Nanobody design against glutaredoxin

The target is glutaredoxin: METIDKIKQQIAENTILLYMKGSPKLPSCGFSSQASQALMACGEKFAYVDILQNPDIRAELPKYAQWPTFPQLWVEGELIGGCDIILEMFQKGELQPLIKEAAARNEGDAE

The starting nanobody, numbered sequentially like the target: QVQLVESGGGLVQPGRSLRLSCAASGYDSSKRLMAWYRQAPGKQRELVASINRFGYTKYADSVKGRFTISRDNGKNTVYLQMNSLKPEDTAVYYCNVASTEYWGQGTQVTVSS

Here is the predicted structure of the unmutated complex.
């Protein structure tokens, strides 16, 4: 499977997906730590990919996403932004509704 | 078919302004992160500005305070207002839909005295 196909599959299969350095429990940089903490505070489950353990994804995702840095938050197949945008949305009270609505659509989408 | 058409480029003197437009057709860009990139001769294409579907923006350090990205979802169009232009801003400017292969053909911006 080509790296680009793996990335597309991850984004399609995971309603809320964070590409980060390390894991939410053990983040490896301050940006990934802040982004994952903000996302955890939203109170919904999310998937993550540790790009330090996935060097092929680390190399290819910035090209695919047209977004040069990590972390990257993807929701319902769409790139939301990186650490600075995640934190700004969280501080303005806009991140949590986004996350909860996406989670609710994923669980209750019978239509 | 998806098309992205950049416009608004030209030759201007340093310190002047230009407004670039990127009109999308065959594709609803309103729920996507949209970006402007630029490529000067002999250099790699670089991110200039991006805007997500909620209006949150990110800028390259070299353009912060001078360039403003915006979008008009009713017109399916993204803009780049470029103020206080410098010779270093000379490049072909491209718009792009994030996580897609869709790029416009570009619009040339030349800043010279």
């Amino acid at each position: 499977m080509e790296t680009i196909d793996k990335i597309k599959q991850q984004i399609a299969e995971n309603t809320i997906l964070l590409y980060m350095k390390g894991s939410p429990k053990l983040p490896s940089c301050g940006f990934s730590s802040q982004a994952s903490q903000a996302l955890m505070a939203c109170g919904e489950k999310f998937a993550y990919v540790d790009i330090l353990q996935n060097p092929d994804i680390r190399a290819e995702l910035p090209k695919y996403a047209q977004w040069p840095t990590f972390p990257q938050l993807w929701v319902e197949g769409e790139l939301i932004g990186g650490c600075d945008i995640i934190l700004e949305m969280f501080q303005k009270g806009e991140l949590q509704p986004l996350i909860k609505e996406a989670a609710a659509r994923n669980e209750g989408d019978a239509e | 078919q998806v098309q992205l058409v950049e416009s608004g480029g030209g030759l201007v003197q340093p310190g002047r302004s230009l407004r670039l437009s990127c009109a999308a057709s065959g594709y609803d860009s309103s729920k996507r992160l949209m970006a402007w990139y630029r490529q000067a001769p002999g250099k790699q294409r670089e991110l200039v500005a991006s805007i997500n579907r909620f209006g949150y923006t990110k800028y390259a350090d070299s353009v912060k305070g001078r360039f403003t990205i915006s979008r008009d979802n009713g017109k399916n169009t993204v803009y780049l207002q470029m103020n206080s232009l410098k010779p270093e801003d000379t490049a072909v400017y491209y718009c792009n839909v994030a996580s897609t292969e869709y790029w416009g053909q570009g619009t040339q911006v030349t800043v010279s005295s």

All structures here are models, and every effect on binding is a computed estimate that no experiment has tested.

1. We begin with p.Leu33Thr/p.Tyr56Gly/p.Asn96Leu, one swap in each of the nanobody's binding loops, CDR1, CDR2 and CDR3. The starting design, our reference, has no reliable placement on the target, so we cannot say what the old residues touch. The mutant ranks worse. Its placement is uncertain too, leaving no contacts to explain why.

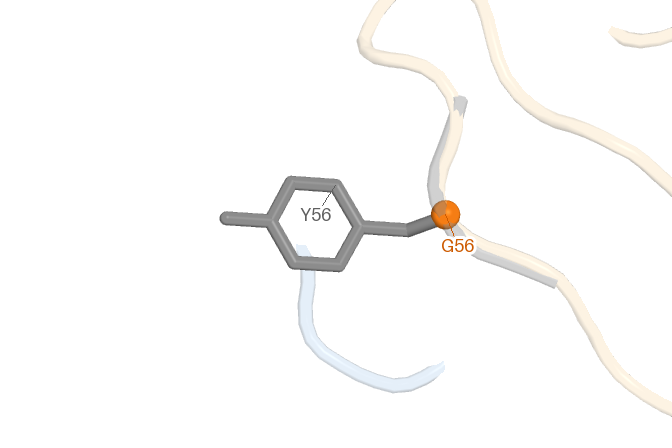
The p.Tyr56Gly site, with the old binder laid onto the new pose: old side chain gray, new residue orange, and no target residue (blue in these close-ups) near enough to draw. Dashes in these pictures mark polar contacts in a single prediction; the text follows the consensus of the predictions, so the two can differ.

2. Next comes p.Leu33Ile/p.Tyr56Phe, which moves a branch point in CDR1 and removes a hydroxyl in CDR2, again at residues with no known partners. Predicted binding is weaker. The model still cannot settle on a pose, and we keep the reference.

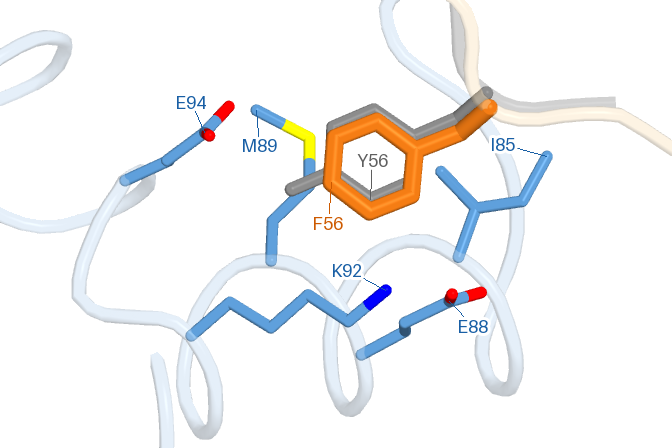
The p.Tyr56Phe swap with target Ile85, Glu88, Met89, Lys92 and Glu94.

3. With p.Tyr56Asn/p.Ser99Asn, amides replace a CDR2 ring and a small CDR3 side chain, neither with assignable contacts. This mutant is inferior by the score. It also lacks a trustworthy pose, so we have no structural explanation.

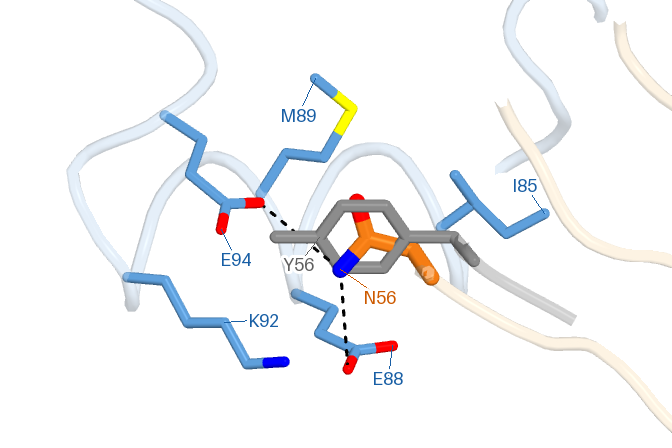
The p.Tyr56Asn swap with target Ile85, Glu88, Met89, Lys92 and Glu94.

4. Now take p.Leu33Met/p.Lys58His/p.Ser99Ala, again one swap per loop of the unplaced starting design. Computed binding goes up sharply, and this becomes the reference. We now have a credible pose. Binder Met33 rests against target Trp67 and Leu79. Binder His58 meets target Trp67, Asp84 and Ile85, hydrogen bonding to the aspartate. Binder Ala99 nestles against target Tyr64 and Trp74, while its backbone hydrogen bonds to Gln66 and the backbone of Ala65. These side chains plausibly suit a surface rich in aromatic and aliphatic groups, but they share the credit.

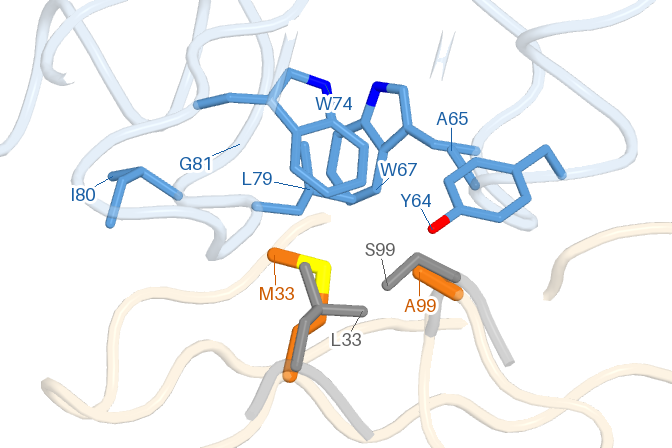
The p.Ser99Ala and p.Leu33Met swaps with target Tyr64, Ala65, Trp67, Trp74, Leu79, Ile80 and Gly81.

5. Consider p.Tyr56Phe/p.Glu101Gly. Binder Tyr56 lies against target Ile85, Glu88, Met89, Lys92 and Glu94, hydrogen bonding to Glu94; binder Glu101 in CDR3 has no lasting partner. The mutant ranks higher, and we carry both swaps forward. Phe56 keeps the same neighbors without that hydrogen bond, and the Gly101 backbone bonds to target Gln66. Glycine may let the loop approach more closely. Notice that p.Tyr56Phe also appeared in mutant 2, which ranked lower: a swap has to be judged with its companions and background.

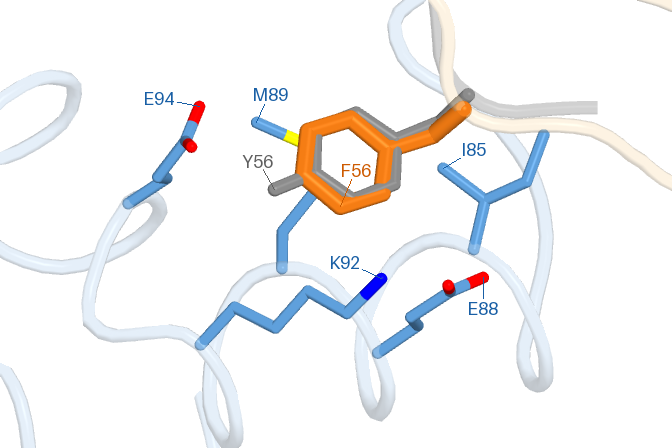
The p.Tyr56Phe swap with target Ile85, Glu88, Met89, Lys92 and Glu94.

6. In p.Lys31Ile/p.His58Phe/p.Ala98Gly, binder His58 is the residue contacting target Trp67, Asp84 and Ile85. Binder Lys31 only grazes target Glu78, and binder Ala98 brushes target Ala65, Gln66 and Leu79. Predicted binding is much weaker. The pose shifts: Phe58 sits against target Trp67 and Pro68, Ile31 has no steady partner, and Gly98 just reaches target Gln66. Binder Met33 leaves target Leu79, while binder Arg53 gains a salt bridge to target Glu78. Phenylalanine cannot hydrogen bond to Asp84 as histidine does, which may help unseat the binder.

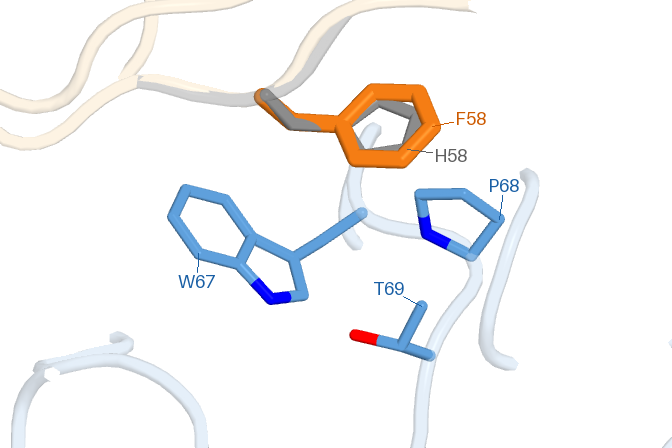
The p.His58Phe swap with target Trp67, Pro68 and Thr69, the old binder laid onto the new pose.

7. Then p.Met33Leu/p.His58Lys/p.Ala99Ser restores three starting residues. In the reference, binder Met33 and His58 both contact target Trp67, and binder Ala99 touches target Ala65 and Trp74. The mutant ranks far worse. Yet Leu33 keeps the same partners, Lys58 makes a salt bridge with target Asp84, and Ser99 retains the backbone hydrogen bonds. The contacts explain little, so finer shape matching may matter. The result supports the trio from mutant 4 without singling out a member.

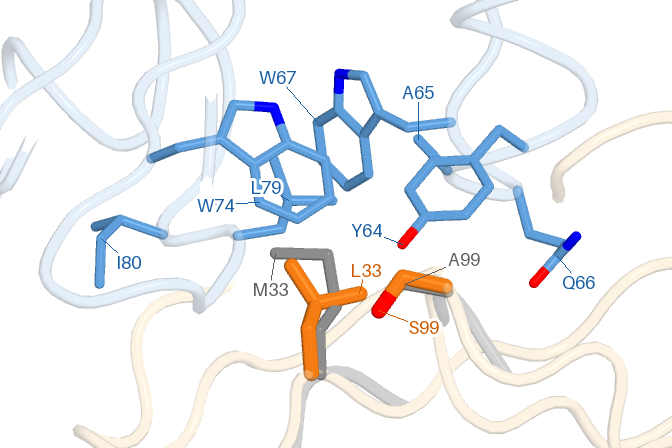
The p.Ala99Ser and p.Met33Leu swaps with target Tyr64, Ala65, Gln66, Trp67, Trp74, Leu79 and Ile80.

8. We turn to p.Lys31Arg/p.Arg32Lys/p.Thr57Arg. In CDR1, Lys31 skims target Glu78 and Arg32 forms a salt bridge with it; in CDR2, Thr57 lightly touches target Asp84, Glu88 and Ile85. The mutant is superior by the score and becomes the reference. The new residues keep those same contacts, and the binder's framework Leu47 now meets target Trp67. Extra positive charge near acidic residues could help, though the contacts give no clear cause.

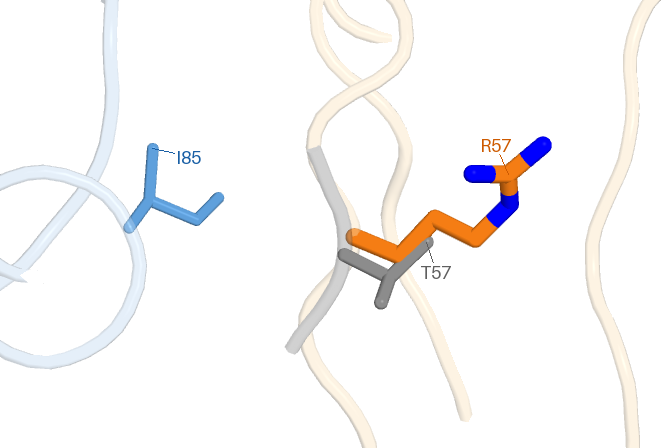
The p.Thr57Arg swap beside target Ile85.

9. The swaps p.Ser50Tyr/p.Arg57Tyr put two rings into CDR2, where Ser50 sits against target Trp67 and Arg57 brushes target Asp84, Ile85 and Glu88. Computed binding goes down steeply. Tyr57 stays peripheral, while Tyr50 contacts target Gln66, Trp67 and Pro68 and hydrogen bonds to that loop's backbone. Binder Asn96 also bonds to Gln66, but binder Thr100 and Gly101 lose their backbone bonds to it, and binder Leu47 leaves Trp67. The bulky ring at 50 may make its contacts at its neighbors' expense.

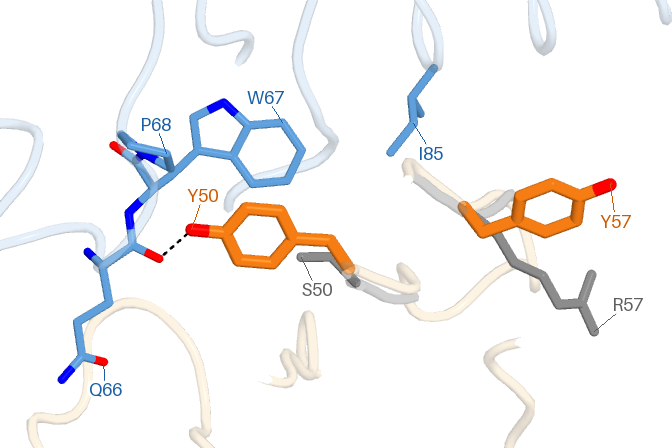
The p.Ser50Tyr and p.Arg57Tyr swaps with target Gln66, Trp67, Pro68 and Ile85.

10. Staying in CDR2, we have p.Asn52Ser/p.Arg53Lys. Binder Asn52 hydrogen bonds to the backbone of target Ile80, and binder Arg53 only just reaches target Leu98. This pair ranks far lower, and the model no longer places the binder reliably. Serine may be too short to reach that strand backbone, although the accompanying swap could contribute.

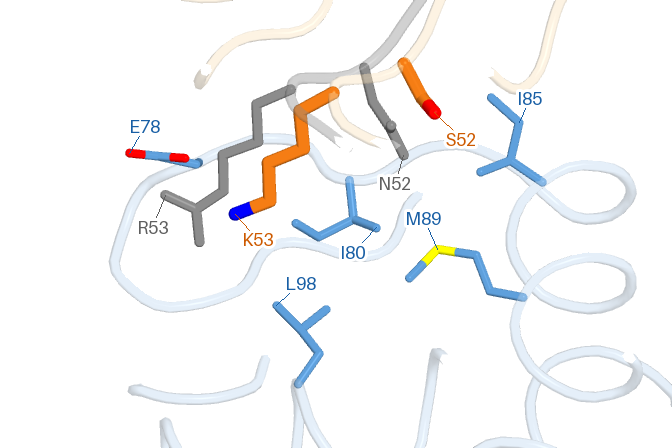
The p.Asn52Ser and p.Arg53Lys swaps with target Glu78, Ile80, Ile85, Met89 and Leu98.

11. Next is p.Ser50Asn/p.Arg53Ser/p.Gly101Asn. The old binder residues contact target Trp67, graze Leu98 and bond to Gln66, respectively. By the score, the mutant is greatly inferior. Asn50 still meets Trp67, but Ser53 and Asn101 have no stable partners. Binder Ala99 gains contact with target Tyr64, yet it and binder Thr100 lose their backbone bonds to Gln66, and binder Leu47 leaves Trp67. A side chain at 101 may disturb how CDR3 lies.

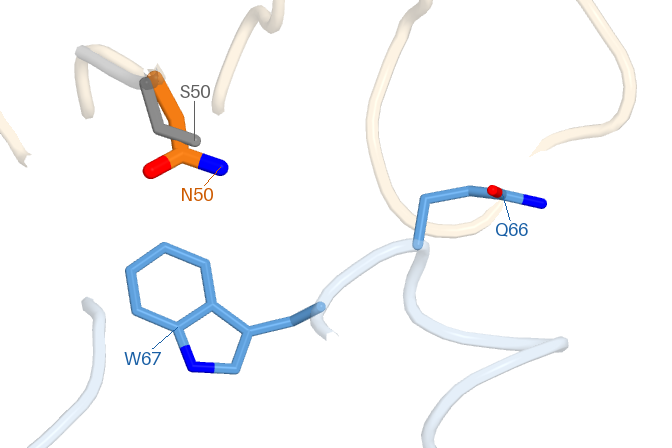
The p.Ser50Asn swap with target Gln66 and Trp67.

12. Look at p.Phe54Met/p.Ala98Gln/p.Ala99Pro. Binder Phe54 in CDR2 covers target Met89 and Leu98. In CDR3, Ala98 makes only glancing contacts, while Ala99 touches target Trp74 and bonds through its backbone to Ala65 and Gln66. Predicted binding is far weaker. Met54 keeps its partners, and Gln98 hydrogen bonds to the target's Gln66 backbone. Pro99 still touches Trp74, but the backbone bonds from binder positions 99 to 101 vanish. Proline has no backbone NH to donate and restricts loop shape, making it a likely contributor.

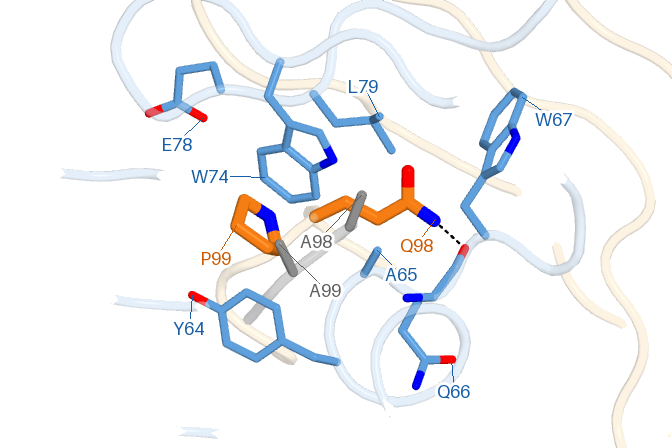
The p.Ala99Pro and p.Ala98Gln swaps with target Tyr64, Ala65, Gln66, Trp67, Trp74, Glu78 and Leu79.

13. With p.Arg57Tyr/p.Gly101Leu, we replace the binder's arginine skirting target Asp84, Ile85 and Glu88, and its glycine bonded to target Gln66. The mutant ranks much worse. Tyr57 only brushes Asp84 and Ile85, and Leu101 holds no steady contact. As in mutant 11, binder Ala99 gains target Tyr64 and binder Leu47 loses target Trp67. Polar and nonpolar replacements at 101 both forfeit its Gln66 bond, suggesting a preference for glycine, though neither is tested alone.

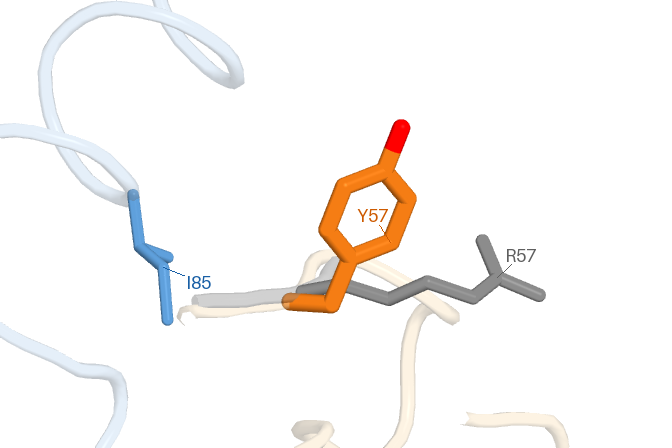
The p.Arg57Tyr swap beside target Ile85.

14. Now p.Phe56Gly/p.Arg57Lys/p.Thr100Asn. Binder Phe56 lies across target Ile85, Glu88, Met89 and Glu94, with Arg57 at the rim beside it; the binder's Thr100 backbone bonds to target Gln66. Computed binding goes down a long way. Gly56 scarcely reaches Ile85 and Glu88, although the Lys57 backbone gains a hydrogen bond to Glu88. Asn100 has no consistent partner, and binder Ala99 and Gly101 also let go of Gln66. Stripping away the ring and loosening CDR3 probably both cost something.

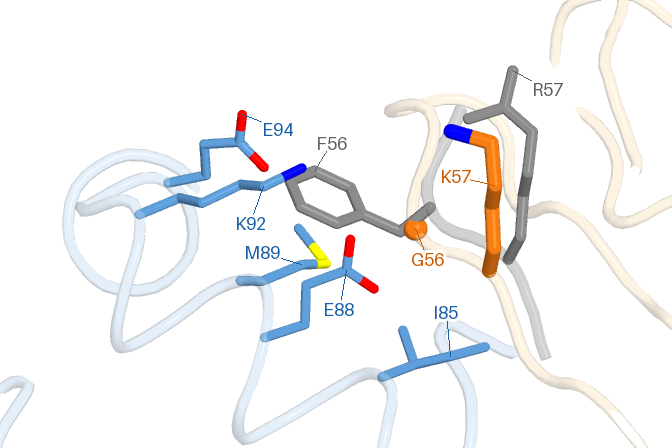
The p.Phe56Gly and p.Arg57Lys swaps with target Ile85, Glu88, Met89, Lys92 and Glu94.

15. The pair p.Lys32His/p.Asn52Leu changes binder residues that make a salt bridge to target Glu78 and a hydrogen bond to the target's Ile80 backbone. The mutant is far inferior by the score, with no dependable pose. Histidine is mostly uncharged at neutral pH, and leucine's side chain cannot hydrogen bond, so either anchor could be lost. Both mutants that replace Asn52 lose the pose, which hints at its importance.

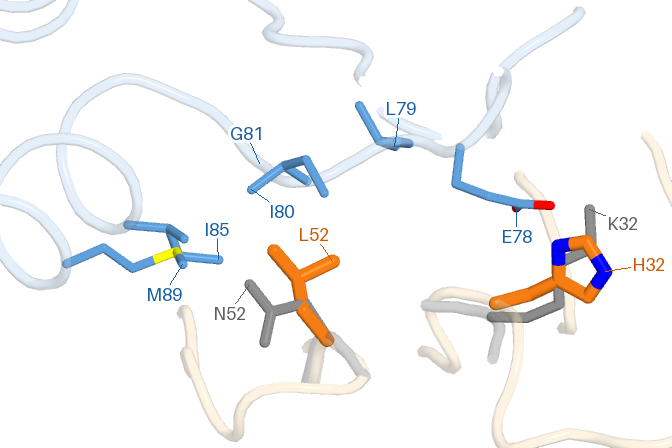
The p.Asn52Leu and p.Lys32His swaps with target Glu78, Leu79, Ile80, Gly81, Ile85 and Met89, the mutant laid onto the earlier design's pose.

16. In p.Lys32Gln/p.Phe54Tyr/p.Arg57Phe, binder Lys32 pairs with target Glu78, Phe54 rests on target Met89 and Leu98, and Arg57 skims target Asp84, Ile85 and Glu88. Predicted binding is considerably weaker. Tyr54 keeps its neighbors, but Gln32 loses the salt bridge and Phe57 only grazes Ile85. Around target Gln66 and Trp67, we see the same losses as in mutant 9. Removing two positive charges near acidic target residues is a plausible cause.

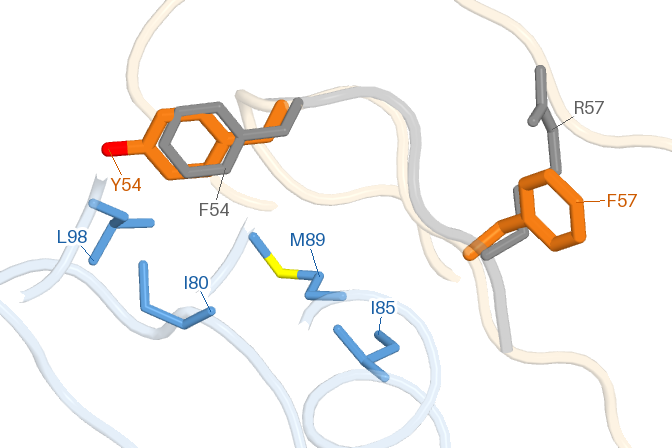
The p.Phe54Tyr and p.Arg57Phe swaps with target Ile80, Ile85, Met89 and Leu98.

17. Take p.Arg31Tyr/p.Arg53Tyr/p.Thr100Asn. The binder's two arginines lightly touch target Glu78 and Leu98, respectively, and its Thr100 backbone bonds to target Gln66. The mutant ranks much lower. Tyr31 remains marginal, Tyr53 has no regular partner, and Asn100 just brushes target Tyr64. Binder Leu47 leaves target Trp67, and binder positions 99 to 101 all lose their Gln66 bonds, as in mutant 14. That repetition suggests Asn100 unsettles the loop, though lost charge may also count.

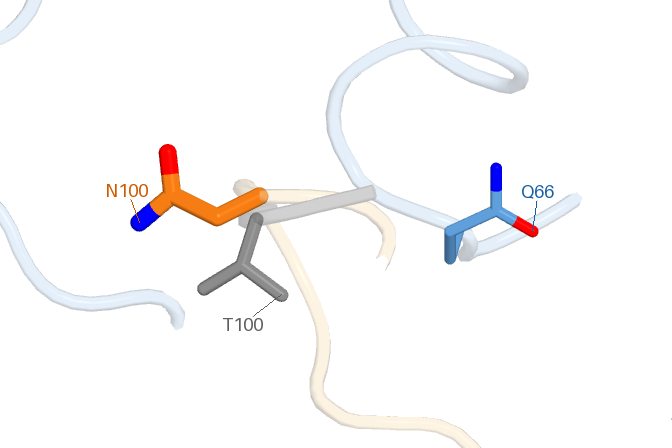
The p.Thr100Asn swap beside target Gln66.

The best design overall is mutant 8, which also carries the swaps from mutants 4 and 5. It ranks far better than the start, and its modeled interface is confident.

Its sequence is: QVQLVESGGGLVQPGRSLRLSCAASGYDSSRKMMAWYRQAPGKQRELVASINRFGFRHYADSVKGRFTISRDNGKNTVYLQMNSLKPEDTAVYYCNVAATGYWGQGTQVTVSS

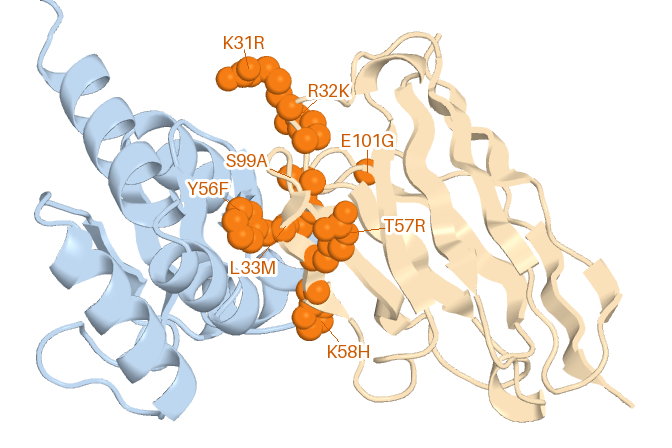
The final complex, with the target pale blue, the binder pale orange and side chains that differ from the start as orange spheres.

So what does this glutaredoxin want from a binder? Our swaps all come in groups, so preferences at single positions remain inferences.

At the target's Gln66 and Trp67 loop, the predictions favor a close fit. Binder Met33, Leu47, a small Ser50 and His58 surround Trp67, with the histidine adding a hydrogen bond to target Asp84. Binder Ala99, Thr100 and Gly101 offer backbone hydrogen bonds to Gln66, supported by Tyr37, Asn96 and Trp103, while Ala99 also reaches target Ala65 and Trp74.

Along the target's strand, the predictions favor polar anchors: a positive side chain at binder position 32 for Glu78, and Asn52 for the Ile80 backbone. Over target Ile85, Met89 and Leu98, they favor the nonpolar rings of binder Phe54 and Phe56, with arginine at 57 on the acidic rim.

They argue against bulk at binder position 50, replacing Asn52, removing the ring at 56, phenylalanine at 58, proline at 99, asparagine at 100, a side chain at 101, and giving up positive charges at the edge. Above all, they favor preserving the CDR3 backbone bonds: mutants that trade them for new contacts elsewhere rank lower.